Side-chain changes in a minibinder against a PEP-CTERM protein

The surface covered by the binder was made mostly of beta strands, with loops at its edges, and mixed charged, aromatic and aliphatic side chains. It belonged to a PEP-CTERM protein-sorting domain-containing protein from Roseibacillus persicicus, and the binder was an 84-residue miniprotein. All structures were modelled rather than measured, so every effect on binding is a prediction.

Target sequence: MNLGQKACLGLALSFSGVEAQTNLEMVEASSLSQESYGRDRVSYNQWLATSIDVGESEEAFRVSSVTLRARVLYPNANVYVALYGTEGLRPSAAETFVLFDASSLAYAPSSPDSADFQLSPVEGSTGTEAVLQPGQRYWLVLGVSDHDYDQDVSTGLYEWDYIESGKQISQDGNLIQIADTIAAGGTGGQNWEPVSASPQSFGIQLSPVPEPGVTSLLLCVLLGGLSVRRR

Starting binder: MTVEEAFAEDGLVVLAAFDTPDGDGIVVAVTAEQALGEADEPPHYGVKRFRIFDEDDPRNYGFVTLDSADDLDEAIAIARERAA

Predicted starting complex, target first:
């Protein structure tokens, strides 16, 4: 009886050590080292998404933060920043969704100049535990989720900077790669049309997350089947 | 709403526009881009893909910058190629 219990406990301790070591390594991809070449408008009716490819390695990732380089023309509480997964080659929130706290964009004063806005995932949302999988494409989305044209008030209006096509990007392309595919979206983040285009100016910071090993699962099953009381 | 009207609401000046032969209202436009705070610098030109997503709601449109150039003739050549 006791040998099988001790083996299972030893296995659990091994898992703890692996997870702690993995959480110490940050991964970044950023186009922010390049000067802005221009800006594209983001409003209630015009959403943008810029794509990120996770490498084919065995590592999955959790998002720590994103940084957008953007100009605030008319700040609005309905500004919306999220990371979407991909469905049918398009941005989609159906399976992967990370919502960011965009309060710094919402309450920033209007400015003729771009600034860098570092945003963190909203705590307690479904997106805070989303894990980005190897070999998958994800999209950083900037939009404005609501407006009131009937109240004679300005809707939110932002410009998202972009870099010159073909410039070097600060990244480890085996792990995370900023892609040259952008999607334009309509009202409510719908009707996405992906196209080859200049990448937006942004950065993303990620933490690797260990996947449960097939070997560890097999050991648990094997040790559970061997435990013990073979008599 | 025309592409010129949509871009004017965004403060952009359209210098050329090319309809795509197979697009559902897709236009590739050359825009004059303001240098970021540098009025004495030569302008550069954006090549933008524009589409109205719902013709019954002309404010439901999108655009994205495909490429840019510092020379207008170059930007026009890029726009023609991307519209083809």
């Amino acid at each position: 009886m006791n040998l099988g219990q001790k083996a299972c406990l030893g296995l659990a301790l091994s898992f703890s050590g692996v997870e702690a070591q993995t959480n110490l390594e940050m991964v970044e991809a950023s186009s922010l080292s390049q000067e802005s070449y221009g800006r594209d408008r983001v409003s209630y009716n015009q959403w943008l998404a810029t794509s990120i490819d996770v490498g084919e390695s065995e590592e999955a990732f959790r998002v720590s933060s994103v940084t957008l380089r953007a100009r605030v023309l008319y700040p609005n509480a309905n500004v919306y920043v999220a990371l979407y997964g991909t469905e049918g080659l398009r941005p989609s929130a159906a399976e992967t969704f990370v919502l960011f706290d965009a309060s710094s964009l919402a309450y920033a004063p209007s400015s003729p100049d771009s600034a860098d806005f570092q945003l963190s995932p909203v705590e307690g949302s479904t997106g805070t535990e989303a894990v980005l999988q190897p070999g998958q494409r994800y999209w950083l989305v900037l939009g404005v989720s609501d407006h009131d044209y009937d109240q004679d008030v300005s809707t939110g209006l932002y410009e998202w900077d972009y870099i010159e096509s073909g410039k070097q990007i600060s990244q480890d392309g085996n792990l995370i790669q900023i892609a040259d595919t952008i999607a334009a979206g309509g009202t409510g983040g719908q009707n996405w049309e992906p196209v080859s285009a200049s990448p937006q100016s942004f950065g993303i910071q990620l933490s690797p997350v260990p996947e449960p090993g097939v070997t560890s699962l097999l050991l648990c099953v094997l040790l559970g089947g061997l435990s013990v009381r073979r008599r | 709403m025309t592409v010129e009207e949509a871009f004017a609401e965004d403060g952009l000046v359209v210098l050329a526009a090319f309809d795509t032969p197979d697009g559902d209202g897709i236009v590739v436009a050359v825009t004059a881009e303001q240098a970021l705070g540098e009025a004495d610098e030569p302008p550069h030109y954006g090549v933008k893909r524009f589409r109205i997503f719902d013709e019954d709601d002309p404010r439901n449109y999108g655009f994205v910058t495909l490429d840019s150039a510092d020379d207008l003739d170059e930007a026009i050549a890029i726009a023609r190629e991307r519209a083809a």

Each trial changed one binder residue and was compared with the parent sequence, meaning the best design up to that point.

The first trial put methionine in place of Phe53, a loop residue that only grazed the target's Gly185. Predicted binding was essentially unchanged, and phenylalanine stayed. Methionine settled against Gly185, but exchanging one nonpolar side chain for another apparently mattered little there.

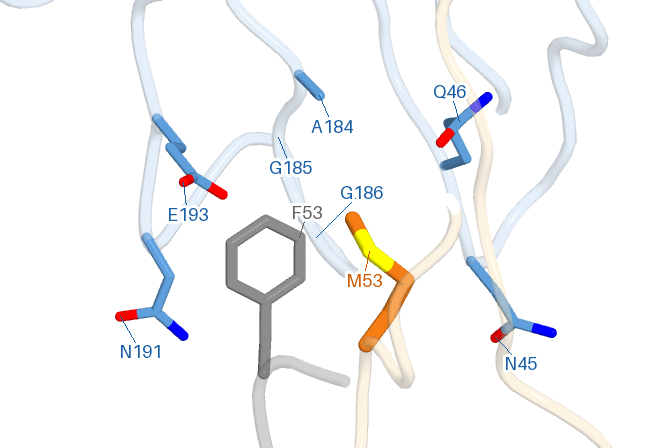
Methionine (new, orange) in place of Phe53 (old, gray), with target residues in blue, including Asn45, Gln46 and Gly185. Here and below, any dashes link polar atoms that lie close in one sampled model; a bond that most other predictions lack is treated as absent in the text.

Arginine was then tried in place of Val64, a strand residue lying against the target's Leu48 and Ile182. The change was predicted to be harmful. No reliable binding arrangement emerged, so the explanation is tentative, but a long, charged side chain probably suited those hydrophobic neighbours poorly.

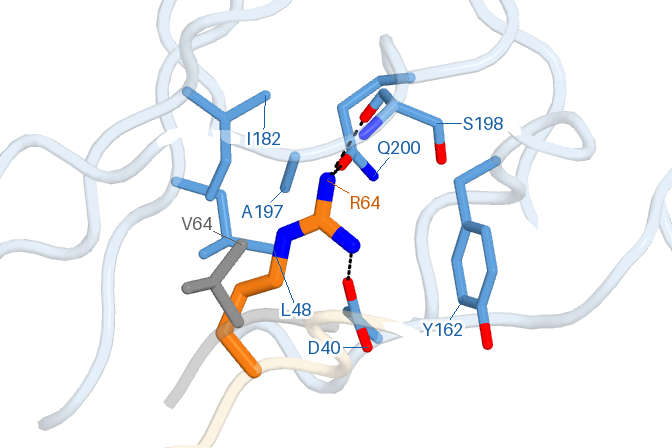
Arginine in place of Val64, with the target's Leu48, Tyr162 and Ile182.

Next came tyrosine in place of Arg59, which rested on the target's Tyr149 from a binder loop. The modelled interaction got stronger, and Tyr59 entered the parent sequence. Its backbone formed a hydrogen bond to the target's Asn45. Such a bond does not require tyrosine, so the contacts left the benefit largely unexplained.

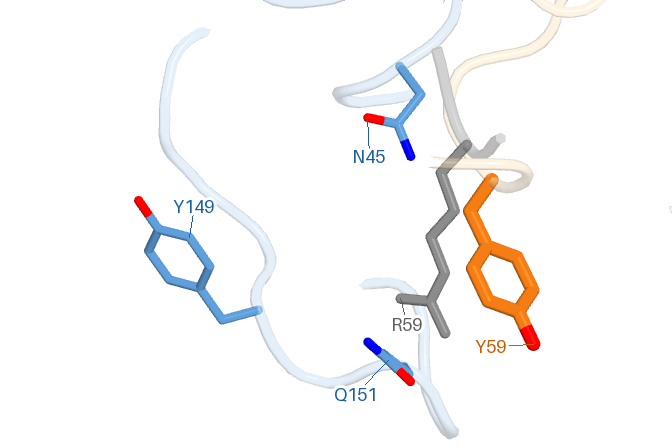
Tyrosine in place of Arg59, with the target's Asn45, Tyr149 and Gln151.

Glutamine in place of Tyr61 removed a strand side chain that both hydrogen-bonded to the target's Arg41 and lay against it. This was predicted to be harmless, though no improvement, and tyrosine was retained. Glutamine only brushed the target's Arg41 and Gln46. New hydrogen bonds elsewhere, including one from the binder's His44 to the target's Glu35, may have compensated.

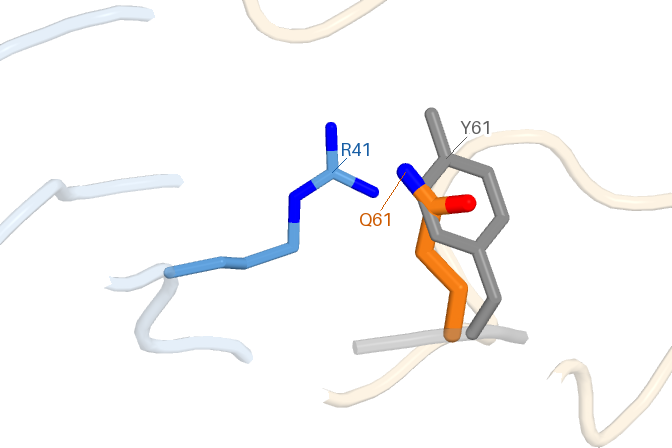
Glutamine in place of Tyr61, with the target's Arg41 and the old binder overlaid on the new pose.

In the binder's second helix, glutamine was tested in place of Leu36, which leaned on the target's Gly38 and Arg39. Predicted binding was reduced. Glutamine held no lasting contact with the target, suggesting that the nonpolar leucine had supplied packing that a polar amide could not.

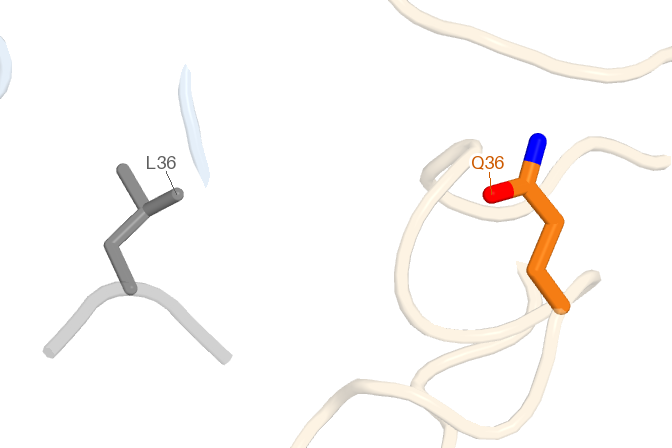
Glutamine in place of Leu36, with the old binder overlaid on the new pose and no target residue near enough to draw.

Another trial placed glutamine at Leu66, a strand residue in contact with the target's Val195. The modelled interaction got much weaker. Glutamine still lay against Val195, but the salt bridge between the binder's Arg49 and the target's Glu193 disappeared. A polar group may have been unwelcome beside valine, or may have unsettled the binder's own sheet.

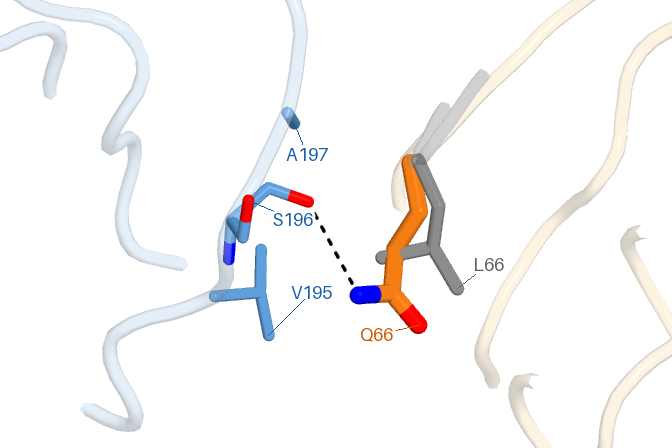
Glutamine in place of Leu66, with the target's Val195, Ser196 and Ala197.

Lysine in place of Glu33 reversed the charge of a helix residue that made only glancing contact with the target's Tyr162. It was predicted to diminish binding. Lysine found no stable partner on the target, and so little contact was lost that the cause remained unclear.

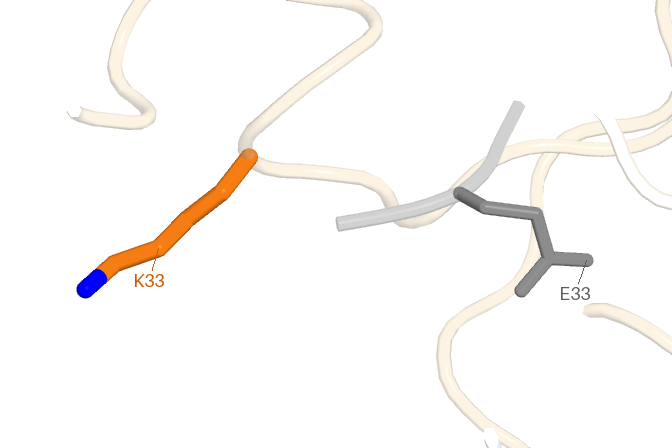
Lysine in place of Glu33, with the old binder overlaid on the new pose and no target residue within drawing range.

Aspartate in place of the same Glu33 kept the charge and shortened the side chain that skimmed the target's Tyr162. Predicted binding was reduced here too. Aspartate likewise made no persistent contact, so charge alone could not account for both results. Glutamate's length, or its fit within the helix, may have mattered.

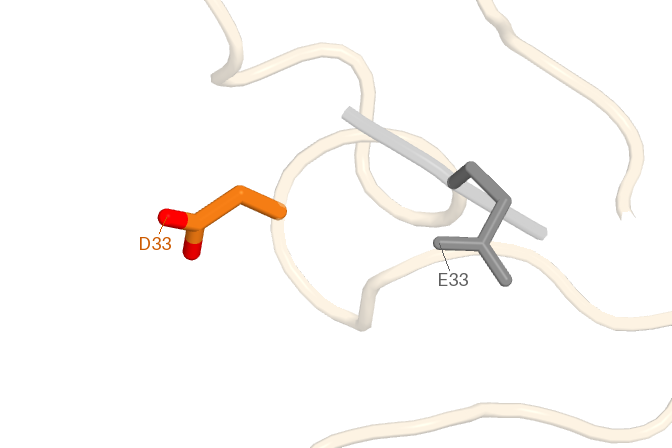
Aspartate in place of Glu33, with the old binder overlaid on the new pose and no target residue close enough to show.

Phenylalanine was then tried in place of Leu66, the neighbour of the target's Val195. The change was predicted to be harmful, though less so than glutamine. The ring only skirted the target's Val195, Ser196 and Ala197. Together, the variants suggested that this position favored leucine's shape as well as its hydrophobicity.

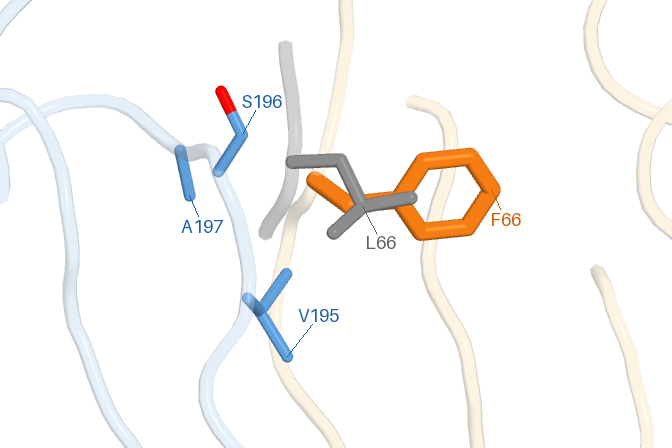
Phenylalanine in place of Leu66, beside the target's Val195, Ser196 and Ala197.

Aspartate in place of Gly11 added a side chain at a loop position with no regular target contact. Predicted binding was improved, and Asp11 joined Tyr59 in the parent sequence. It formed a salt bridge with the target's Arg71, the likely source of the gain. Other contacts rearranged: the binder's His44 engaged the target's Glu35, while the binder's Leu66 left the target's Val195.

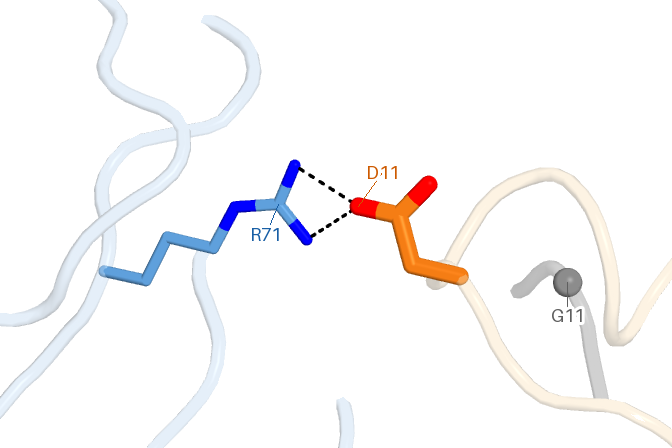
Aspartate in place of Gly11, with the target's Arg71.

Next door, in the first helix, asparagine was put in place of Asp10. The aspartate formed a salt bridge with the target's Arg41 but also pressed against the like-charged Glu159. The change was predicted to diminish binding sharply. Asparagine kept only a hydrogen bond to Arg41, and the binder's Asp11 lost its bridge to the target's Arg71. Relieving the repulsion apparently did not repay these losses.

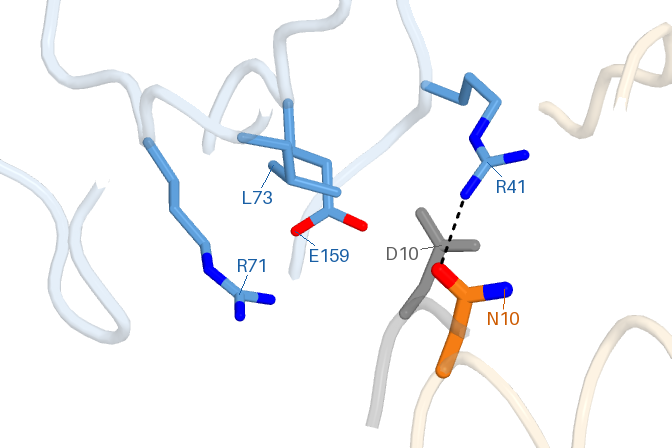
Asparagine in place of Asp10, with the target's Arg41, Arg71 and Glu159.

Arginine was tested in place of Lys48, a strand residue that formed a salt bridge with the target's Asp40 and a hydrogen bond with its Tyr162. Predicted binding was greatly reduced. Arginine made neither interaction, merely grazing the target's Arg39, and the binder's Asp11 again parted from the target's Arg71. The broad guanidinium group probably could not fit where lysine's compact amine had.

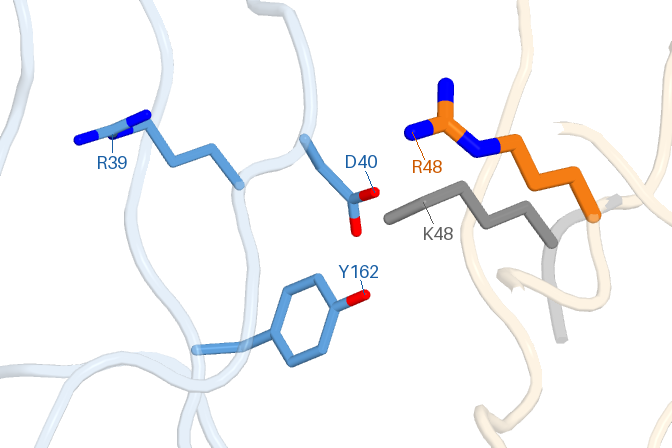
Arginine in place of Lys48, with the target's Arg39, Asp40 and Tyr162.

Histidine was then tried in place of Asp10, between the target's oppositely charged Arg41 and Glu159. It was predicted to boost binding, and His10 was carried forward. Histidine hydrogen-bonded to both and packed against them and the target's Leu157, while the backbones of the binder's Tyr59 and Tyr61 gained bonds to Arg41. Its ring can both donate and accept hydrogen bonds, and it plausibly replaced the salt bridge with bonding and packing that asparagine had not achieved.

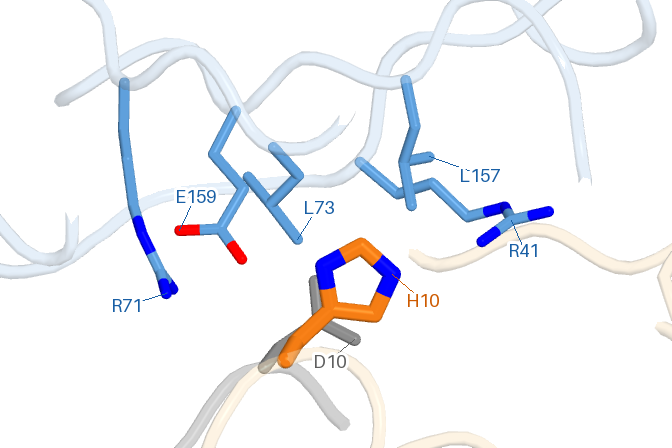
Histidine in place of Asp10, with the target's Arg41, Leu157 and Glu159.

Leucine was put in place of Tyr59, whose backbone now bonded to the target's Arg41. The modelled interaction got weaker. Leucine preserved that bond, so the contacts gave no explanation. Tyrosine's advantage over both leucine and arginine may have lain in how it shaped the loop.

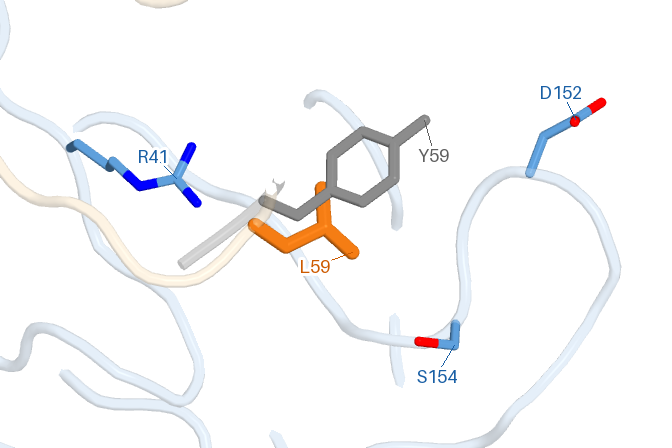
Leucine in place of Tyr59, with the target's Arg41, Asp152 and Ser154.

Lysine was tried in place of Phe63, a strand residue that lay across the target's Asp40 and Arg41 and bonded through its backbone to Gln46. The change was predicted to be very harmful. Lysine bonded to the target's backbone at Arg39 and Arg41, but the ring's packing was gone, and the binder's Glu9 and His10 lost their hold on Arg41. Removing an aromatic platform and adding positive charge probably disturbed that arginine.

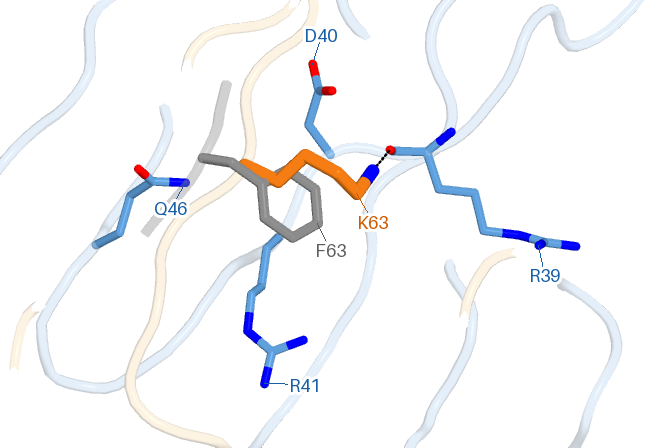
Lysine in place of Phe63, with the target's Arg39, Asp40, Arg41 and Gln46.

Glutamate in place of His10 removed the ring that engaged the target's Arg41, Leu157 and Glu159. Predicted binding fell steeply. Glutamate formed a salt bridge with Arg41 but brought negative charge back beside Glu159, and the binder's Glu9, Tyr59 and Tyr61 all lost bonds to Arg41. The single bridge seemed a poor exchange for that network.

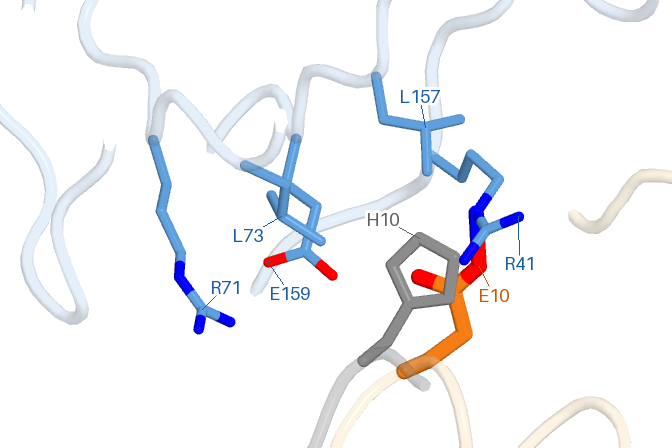
Glutamate in place of His10, with the target's Arg41, Leu157 and Glu159.

Serine was tested in place of Lys48, which by then bonded to the target's Asp40, Tyr162 and the backbone of Arg39. The modelled interaction got far weaker. Serine made no sustained contact, the binder shifted, and its His10 and Asp11 lost interactions. Taken with the arginine result, this suggested that lysine anchored the binder through its particular reach and charged tip.

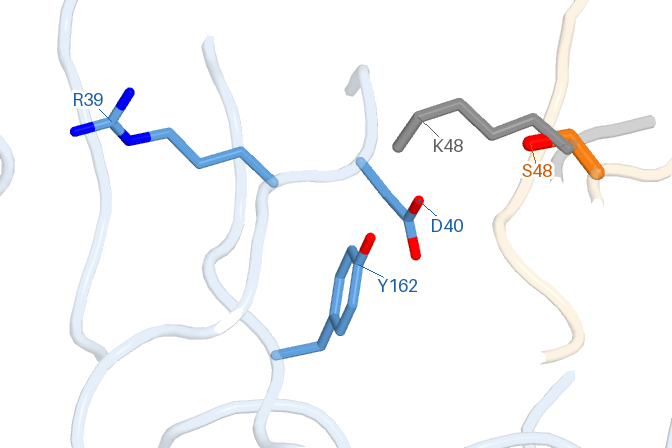
Serine in place of Lys48, with the target's Arg39, Asp40 and Tyr162.

The best design overall carried His10, Asp11 and Tyr59. Its interface was modelled with confidence, and its predicted binding was greatly improved over the starting design.

Final binder: MTVEEAFAEHDLVVLAAFDTPDGDGIVVAVTAEQALGEADEPPHYGVKRFRIFDEDDPYNYGFVTLDSADDLDEAIAIARERAA

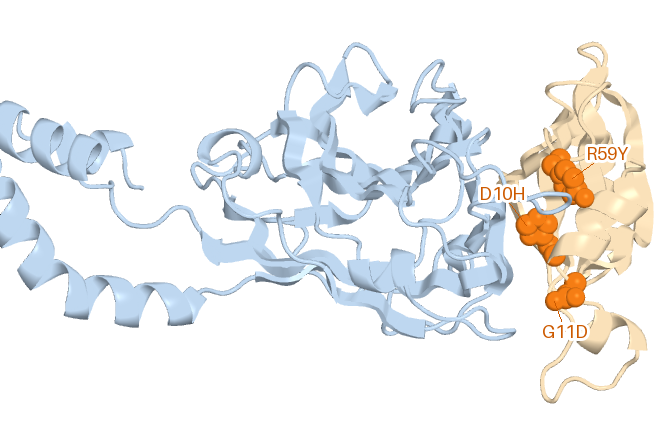
The whole final complex, with the target in pale blue, the binder in pale orange and the changed side chains as orange spheres.

The predictions favored a binder that satisfied the target's charged residues with closely fitted partners. Binder position 48 called for lysine, reaching the target's Asp40 and Tyr162. The target's Arg41 was best served by phenylalanine at binder position 63 and histidine at 10, which also engaged the target's Glu159, while aspartate at 11 paired with the target's Arg71. The binder's Glu9 also bridged to Arg41, and its Arg49 and Arg51 to the target's Glu193, though these were never varied. Valine at 64, against the target's Ile182, was preferred. So were leucine at 36 and 66, glutamate at 33 and tyrosine at 59, although their final contacts did not show why. Positions 53 and 61 tolerated the alternatives tried.

The predictions argued against polar or charged replacements for the hydrophobic residues at 36, 63, 64 and 66, and against an acid or asparagine at 10. They also discouraged assuming that similar residues were interchangeable, since arginine for Lys48, aspartate for Glu33 and phenylalanine for Leu66 each weakened the modelled interaction.